The site on this target is built mostly from charged and polar side chains, and a single tyrosine stands out among them. It is the only aromatic residue that the starting binder touches, and it offers a broad, partly greasy face on a helix otherwise lined with acids. The target is UPF0349 protein KH172YL63_36010, from Bacillales, and the stretch shown may be one domain of it. The binder is a nanobody, numbered here sequentially along the chain.

Target sequence: MKPIIEFCISNLASGAQKALEILERDPNLDVIEYGCLGYCGKCAQSFYALVNGEVVTGDTPEELVDHIYQFLEENPMF

Starting binder sequence: QVQLQESGGGLVQPGGSLRLSCAASGTDYELDIMGWYRQAPGKERELVASIGITGKLKYAESVEGRFTISRDNVKNTLYLQMNSLKPEDTAMYYCRDIIGDSWGQGTQVTVSS

Predicted structure:
């Protein structure tokens, strides 16, 4: 089962697109865009994505990617 | 397609040091997360150390303070400096391109008196 990474379109437009492009290189992830994920306040403060439904943030797109992989290592599926 | 080649393994006495190298080609190395893994006979492969896109480092608890991961983005080479080696560090060590999920063939490290 592939981990699911979800991005808000507004967050992508504000700069998270680079993180999405990096993550799409990983064949073991399902990367999905949504219109609104219900975290509009976070879009104003940092880049974020949902990783299997959990919020992960970063101050830059690169930091967000690093934090996503750290989260996946700390939270293996099952 | 990423190609990874490890080197620097060998036989060493307890307390000794080794430096592993991993040459990478065919990837955007600067925009990747790289790591060293190891697998002892009969055990699962485990993360030893990783280095993130931002340069953030992570180490397994069993090696922290003794091992140092680094990379050279000009040479596209990942390093693992292993100091104060113990018999329990004996394993096959693998370099991994974590984002692309590519593995090297491994280099054997054996620590015995």
């Amino acid at each position: 089962m592939k981990p699911i990474i979800e991005f808000c379109i507004s967050n992508l437009a504000s700069g998270a697109q680079k993180a999405l492009e990096i993550l799409e290189r990983d064949p073991n992830l399902d990367v999905i865009e949504y219109g609104c994920l219900g975290y509009c306040g976070k879009c104003a403060q940092s880049f974020y994505a949902l990783v299997n439904g959990e919020v992960v943030t970063g101050d830059t797109p690169e930091e967000l990617v690093d934090h996503i992989y750290q989260f996946l290592e700390e939270n293996p599926m099952f | 397609q990423v190609q990874l080649q490890e080197s620097g393994g060998g036989l060493v006495q307890p307390g000794g040091s080794l430096r592993l190298s991993c040459a990478a080609s065919g990837t955007d190395y600067e925009l990747d997360i790289m790591g060293w893994y190891r697998q002892a006979p009969g055990k699962e492969r485990e993360l030893v150390a990783s280095i993130g896109i931002t340069g953030k480092l992570k180490y397994a608890e069993s090696v922290e303070g003794r091992f140092t991961i680094s990379r050279d983005n000009v040479k596209n080479t990942l390093y693992l400096q292993m100091n104060s080696l113990k018999p329990e560090d004996t394993a096959m060590y693998y370099c991994r391109d974590i984002i692309g999920d590519s593995w090297g063939q491994g280099t054997q490290v054996t620590v015995s008196s």

The tyrosine is Tyr69 of the target. The binder's Ile33 (CDR1), Ile98 and Ile99 (both CDR3) all rest against it. Nearby, the binder's Ile53 (CDR2) covers the target's Ile22, Glu62 and Val65, while its Thr54 and Lys58 engage target acids: Glu62, Glu63 and Asp66 for the first, Glu73 for the second. Every structure described here is a computed model, and every verdict on binding is a prediction drawn from that modelled interface, not a measurement.

### K58H

The first substitution replaces Lys58, in CDR2 of the binder, with histidine. Lys58 forms a salt bridge with the target's Glu73. The calculation neither favors nor disfavors the mutant to any real degree, so the working design stays as it is. His58 sits near Glu73 with only slight contact, and the backbone hydrogen bond from the binder's Leu31 to Arg25 is also lost. These losses do not show in the ranking; perhaps the salt bridge adds little in this setting.

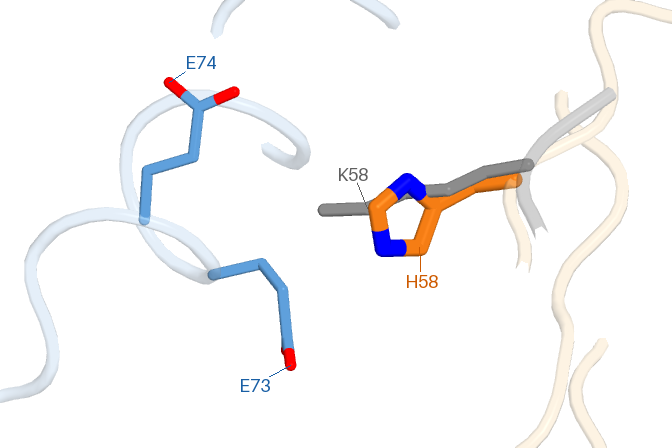
Close-up of K58H beside the target's Glu73 and Glu74, with the old side chain in gray, the new one in orange and the target's residues in blue. These views use one predicted model apiece and draw its polar contacts as dashes; a bond that most other predictions lack is treated as absent in the text.

### I53R

Ile53, in CDR2, lies against the target's Ile22, Glu62 and Val65, and its backbone hydrogen-bonds to Asp66. Here arginine takes its place. The mutant ranks far lower, and the working design is unchanged. The model does not settle on a reliable placement for Arg53, so there are no new contacts to interpret. A likely reason is that a long, charged side chain is a poor substitute for isoleucine beside Ile22 and Val65, even with acids close by.

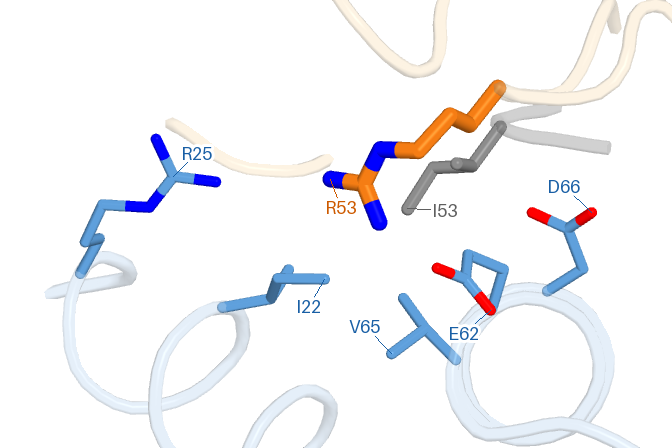
Close-up of I53R, with the target's Ile22, Arg25, Glu62, Val65 and Asp66.

### G52I + I99V

This mutant carries two substitutions. Gly52, in CDR2, makes only slight contact with the target's Asp66, whereas Ile99, in CDR3, is buried among Ile22, Arg25, Asp26 and Tyr69. The pair is strongly disfavored by the calculation and is not kept. Neither new residue has a dependable position in the model. Valine is smaller than isoleucine and may fill its place less well, but the two changes cannot be separated here.

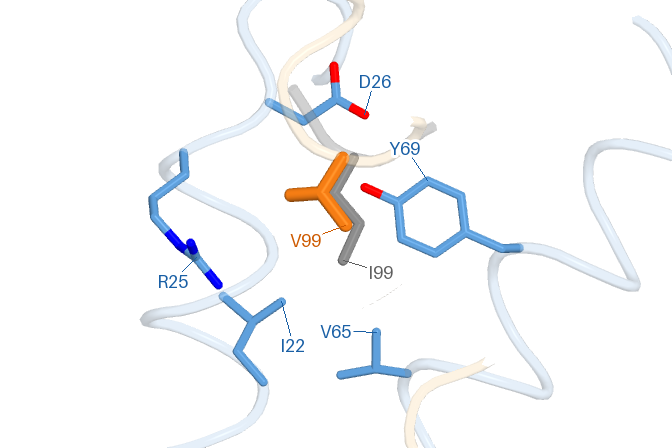
Close-up of I99V, with the target's Ile22, Arg25, Asp26, Val65 and Tyr69.

### L31N

Leu31, in CDR1, rests against the target's Lys18 and hydrogen-bonds to Arg25 through its backbone. Asparagine replaces it. The mutant is predicted to bind more tightly and becomes the working design. Asn31 hydrogen-bonds to Lys18, lies against Ile22 and keeps the backbone bond to Arg25. As this is a lone substitution, the gain belongs to it, probably because a polar amide suits the charged Lys18 better than a purely greasy side chain does.

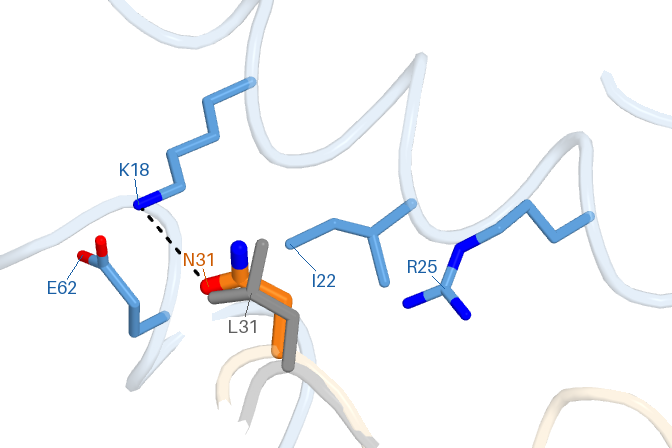
Close-up of L31N, with the target's Lys18, Ile22, Arg25 and Glu62.

### I33H

Ile33, in CDR1, presses against the target's Tyr69, and histidine now replaces it. The calculation disfavors the mutant by a wide margin, so Ile33 stays. His33 still touches Tyr69, but the salt bridge between the binder's Lys58 and Glu73 disappears, while Lys56 moves against His67 of the target. The contact with Tyr69 survives, so its loss cannot be the explanation; the more polar histidine may simply be a less favorable partner for that ring.

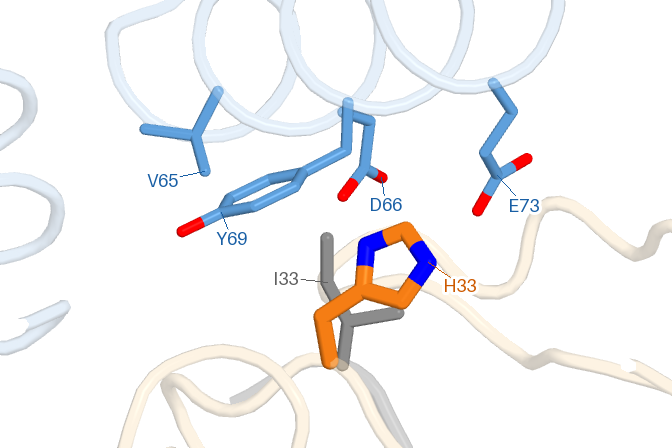
Close-up of I33H, with the target's Val65, Asp66, Tyr69 and Glu73.

### Y29F + G52F

Two phenylalanines enter together. Tyr29, in CDR1, has no lasting contact with the target, and Gly52 only grazes Asp66. The double mutant ranks higher and becomes the working design, carrying both substitutions. Phe29 still has no lasting contact, while Phe52 lies against Asp66 and Gln70. The binder's Asp101 also reaches Pro27, although Ile98 leaves Tyr69. The new surface at position 52 is the likelier source of the gain, but the two changes are not tested apart.

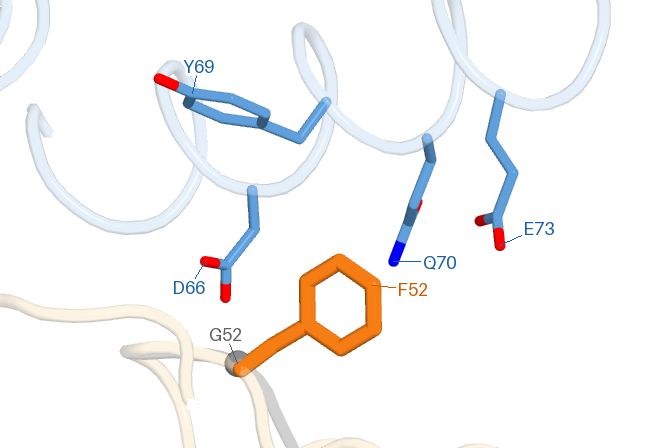
Close-up of G52F, with the target's Asp66, Tyr69, Gln70 and Glu73.

### F52A + I98F + I99V

Three substitutions are made at once. Phe52 covers Asp66 and Gln70, Ile98 now only skims Asp26, and Ile99 rests against Ile22, Arg25 and Tyr69. The mutant is predicted to bind much more weakly and is set aside. Ala52 keeps Asp66 but loses Gln70; Phe98 stays marginal, near Asp26 and Tyr69; Val99 retains all three of its neighbors. The binder's Asp101 also loses Pro27. Smaller side chains at 52 and 99 probably leave less surface in contact, though no single change can be blamed.

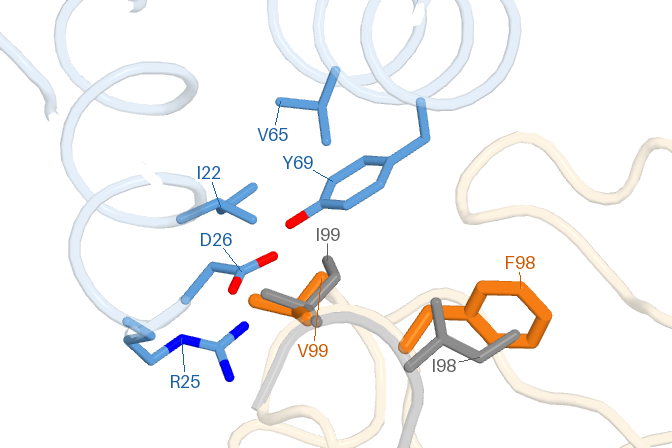
Close-up of I99V and I98F, with the target's Ile22, Arg25, Asp26, Val65 and Tyr69.

### I53N + K58Q

Both substitutions fall in CDR2. Ile53 covers Ile22, Glu62 and Val65 and holds Asp66 through its backbone; Lys58 lies against Glu73 and forms a salt bridge with it. The calculation ranks the mutant far lower, and the working design stands. Neither Asn53 nor Gln58 is placed with confidence. Asparagine gives up hydrophobic surface and glutamine gives up the positive charge, so either could contribute.

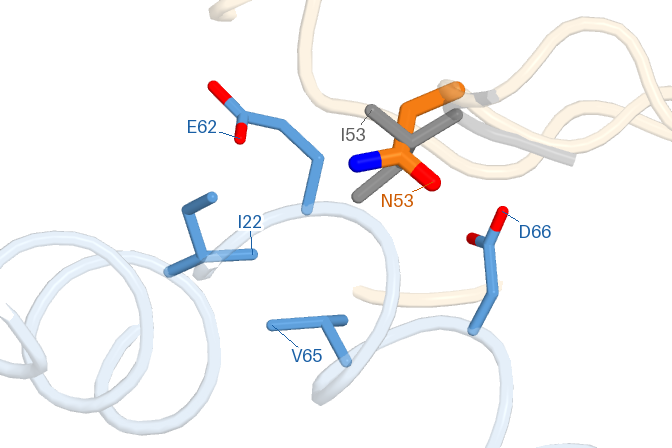
Close-up of I53N, laid onto the earlier design's pose, with the target's Ile22, Glu62, Val65 and Asp66.

### I99Y

Ile99, set between the target's Ile22, Arg25 and Tyr69, becomes tyrosine in this single substitution. It is heavily disfavored by the calculation, and isoleucine is retained. The model gives Tyr99 no trustworthy position, so contacts cannot explain the drop. The larger, more polar side chain may not fit where isoleucine does.

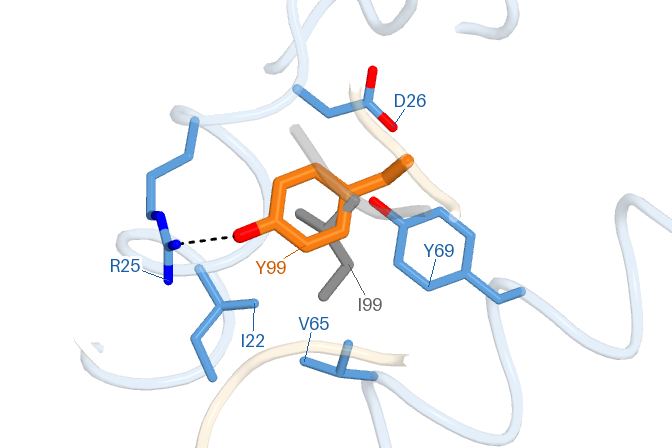
Close-up of I99Y, with the target's Ile22, Arg25, Asp26, Val65 and Tyr69.

### I98M

Ile98, the neighbor of Ile99 in CDR3, only skims the target's Asp26. Methionine replaces it. The mutant ranks level with the working design, which is left unchanged. Met98 touches Asp26 and Tyr69 lightly, while Ile99 loses Ile22 and Asp101 loses Pro27. Those losses would suggest a decline that the ranking does not show. At such a marginal position, exchanging one hydrophobic side chain for another may matter little.

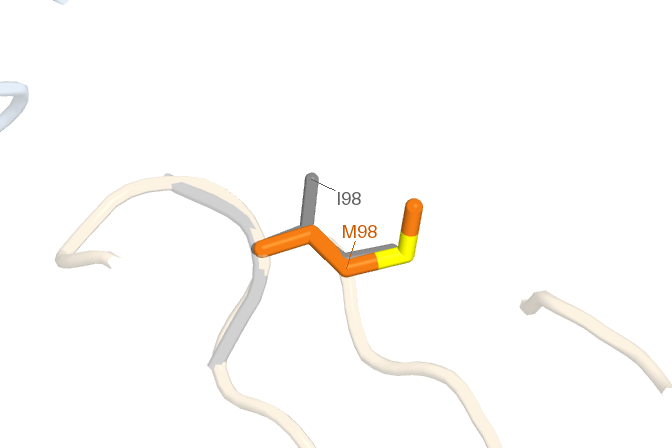
Close-up of I98M, with no target residue close enough to be drawn.

### D32S + K56T + K58R

Three substitutions arrive together. Asp32, in CDR1, makes slight contact with the target's Arg25; Lys56 does the same with Gln70; Lys58 lies against Glu73 and forms a salt bridge with it. The calculation favors the mutant, and all three changes pass into the working design. Ser32 and Thr56 remain marginal, and Arg58 keeps the salt bridge. Elsewhere, the binder's Asp97 gains a salt bridge with Arg25, and Ile53 now also covers Asp66. Removing the acid at 32 may leave Arg25 freer to pair with Asp97, but the gain cannot be assigned to one substitution.

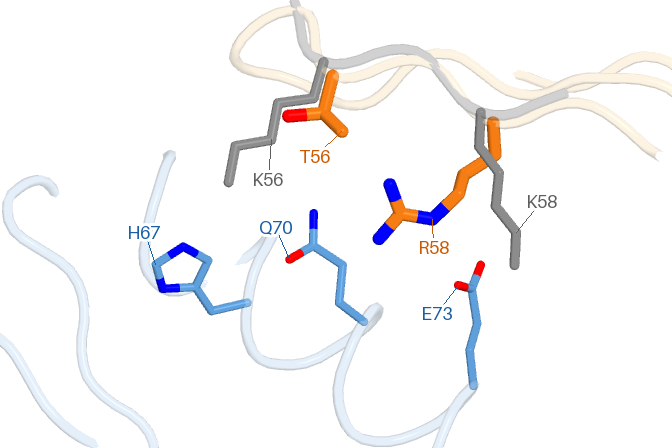
Close-up of K58R and K56T, with the target's His67, Gln70 and Glu73.

### F52Y + I53R + G100P

Phe52 lies against Asp66 and Gln70. Ile53 covers Ile22, Glu62, Val65 and Asp66, with its backbone bond to Asp66, and Gly100, in CDR3, lightly touches Arg25 and Pro27. Tyrosine, arginine and proline replace them in turn. The triple mutant is predicted to bind far more weakly and is not carried forward. None of the three new residues is reliably placed. Arginine at 53 also ranks far lower on its own, so it is a probable contributor; the shares of the other two remain unknown.

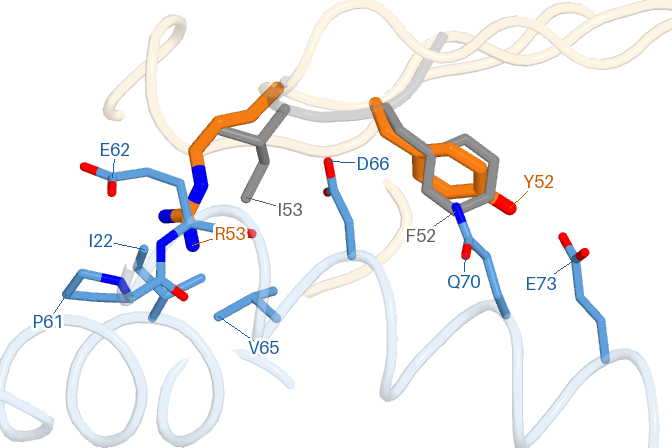
Close-up of I53R and F52Y, laid onto the earlier design's pose, with the target's Ile22, Pro61, Glu62, Val65, Asp66, Gln70 and Glu73.

### D97S

Asp97, at the start of CDR3, forms a salt bridge with the target's Arg25. Serine replaces it, alone. The mutant ranks lower, and Asp97 is kept. Ser97 has no lasting contact with the target. In addition, Asn31 loses its hydrogen bond to Lys18, Ile53 loses Ile22 and Ile99 loses Arg25. The simplest inference is that uncharged serine cannot replace the ionic partner of Arg25.

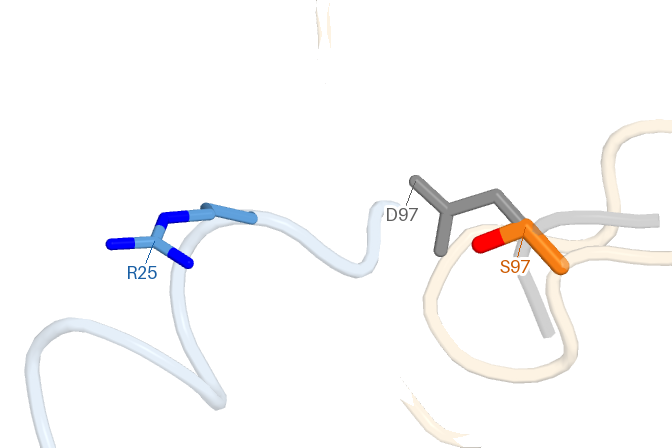
Close-up of D97S, with the target's Arg25.

### I33W + F52E

Ile33 rests against Tyr69, and Phe52 against Asp66 and Gln70; tryptophan and glutamate replace them. The calculation disfavors this mutant, and the working design remains. Trp33 gains a good deal, with a hydrogen bond to Asp66 and contacts with Asp66, Tyr69, Gln70 and Glu73. Glu52 hydrogen-bonds to Gln70 but brings a negative charge close to Asp66. Thr54 loses Glu63, and Ile99 loses Arg25. Repulsion between the two acids may outweigh the added contacts, though the effect of tryptophan alone is not known.

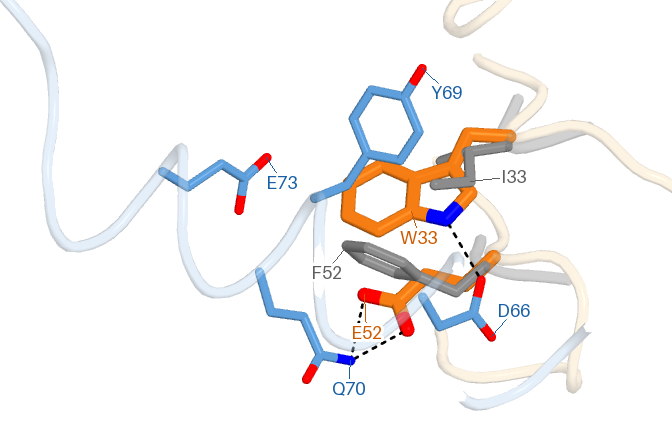
Close-up of I33W and F52E, with the target's Asp66, Tyr69, Gln70 and Glu73.

### S32H + I99R

Ser32 makes slight contact with the target's Arg25, and Ile99 lies against Ile22, Arg25 and Tyr69. They become histidine and arginine. The mutant ranks far lower and is dropped, with neither new side chain confidently placed. Arginine at 99 would put a positive charge near Arg25 and take hydrophobic surface from Ile22, a plausible cause that this pairing cannot prove.

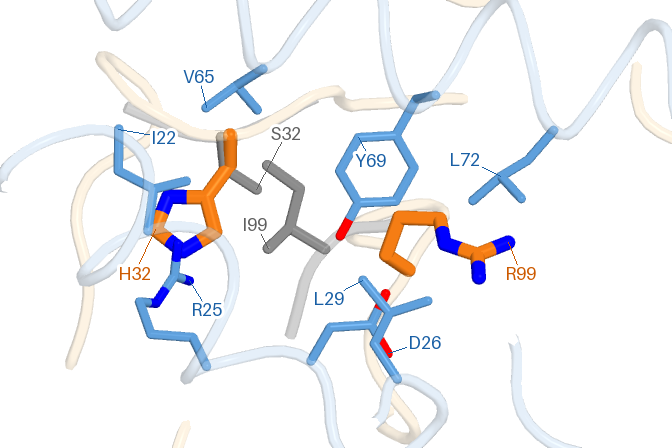
Close-up of I99R and S32H, laid onto the earlier design's pose, with the target's Ile22, Arg25, Asp26, Leu29, Val65, Tyr69 and Leu72.

### D28F + I53F

Asp28, in CDR1, lightly touches Arg25, while Ile53 covers Ile22, Glu62, Val65 and Asp66. Phenylalanine replaces both. A much weaker binder is predicted, and neither change is kept. Phe28 has no lasting contact. Phe53 keeps Ile22, Glu62 and the backbone bond to Asp66 but no longer covers Val65 or Asp66, and Asn31 loses both Lys18 and Ile22. Phe52 and Ile98 do gain Tyr69. The bulkier ring at 53 probably fits less well than isoleucine, with any effect of position 28 left unresolved.

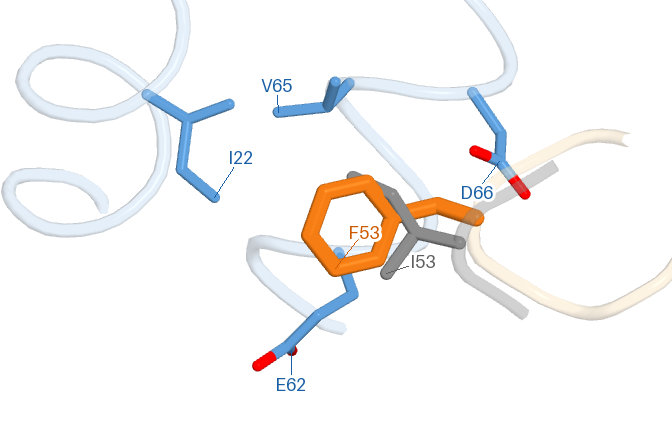
Close-up of I53F, with the target's Ile22, Glu62, Val65 and Asp66.

### T27V + I33L

Thr27, in CDR1, hydrogen-bonds to the target's Arg25, and Ile33 rests against Tyr69. Valine and leucine take their places. The mutant is predicted to bind more weakly, so the working design persists. Val27 has no lasting contact, while Leu33 still meets Tyr69. Ile99 gains Asp26, but Asp97 loses its salt bridge with Arg25 and Ile53 loses Asp66. Valine lacks the hydroxyl of threonine, which may explain part of the decline.

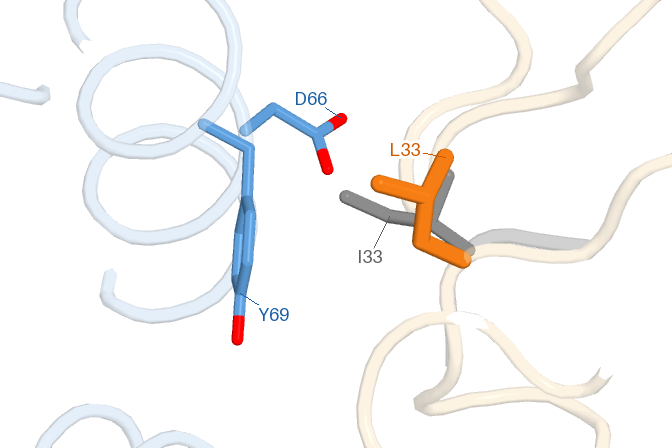
Close-up of I33L, with the target's Asp66 and Tyr69.

### N31L + T56K + R58K

Asn31 hydrogen-bonds to Lys18 and lies against Ile22, Thr56 grazes Gln70, and Arg58 forms a salt bridge with Glu73. Leucine and two lysines replace them. The calculation ranks the mutant lower, and it is not adopted. Leu31 touches Lys18 and Ile22 and hydrogen-bonds to Arg25 through its backbone; Lys56 stays marginal; Lys58 keeps the salt bridge. Ile99 loses Arg25. Leucine's side chain cannot hydrogen-bond to Lys18, a likely but unisolated cause.

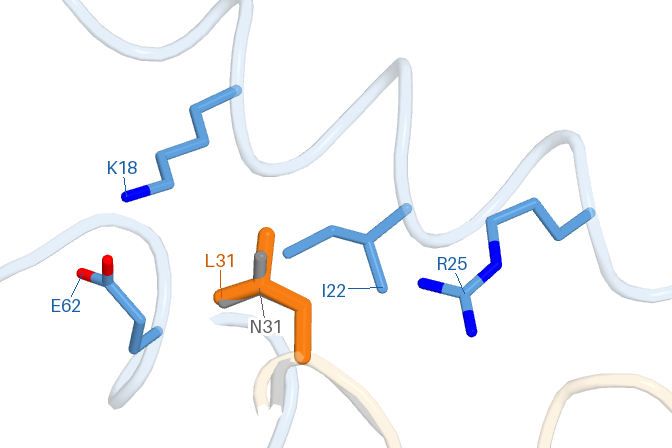
Close-up of N31L, with the target's Lys18, Ile22, Arg25 and Glu62.

### The final design

The best design overall is the D32S + K56T + K58R mutant, which also carries L31N, Y29F and G52F. It is predicted to bind far more tightly than the starting nanobody, and its modelled interface is confident.

Final binder sequence: QVQLQESGGGLVQPGGSLRLSCAASGTDFENSIMGWYRQAPGKERELVASIFITGTLRYAESVEGRFTISRDNVKNTLYLQMNSLKPEDTAMYYCRDIIGDSWGQGTQVTVSS

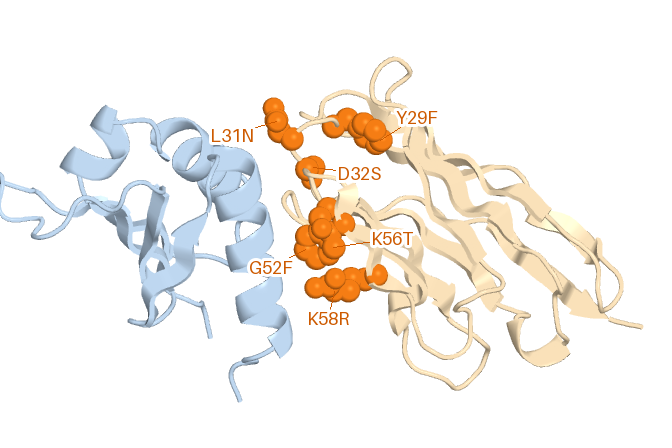
The whole final complex, with the target in pale blue, the binder in pale orange and the side chains that differ from the start as orange spheres.

### What this target wants from a binder

The predictions favor a small hydrophobic core with polar and charged contacts around it. Isoleucine at 53, over Ile22 and Val65, is the clearest requirement: arginine alone fails badly in the calculation, and asparagine and phenylalanine fare no better in company. Isoleucine is also preferred at 99, where tyrosine alone ranks far lower and valine and arginine do so in combinations. At 33, against Tyr69, histidine alone is strongly disfavored; leucine and tryptophan appear only in weaker-ranked pairs.

Around this core, the predictions favor asparagine at 31 for Lys18 and an acid at 97 for Arg25, both supported by single substitutions. Threonine at 27 may help to hold Arg25. Phenylalanine at 52 looks useful beside Asp66 and Gln70, and an acid there looks unwise, but each of these results comes from a combination. A positive charge at 58 matches Glu73, yet histidine costs nothing detectable in the prediction, so this preference is tentative. Position 98 tolerates methionine. Thr54 and Asp101, which meet the target's acids and Asn28 respectively, are never varied, and keeping them is the cautious choice.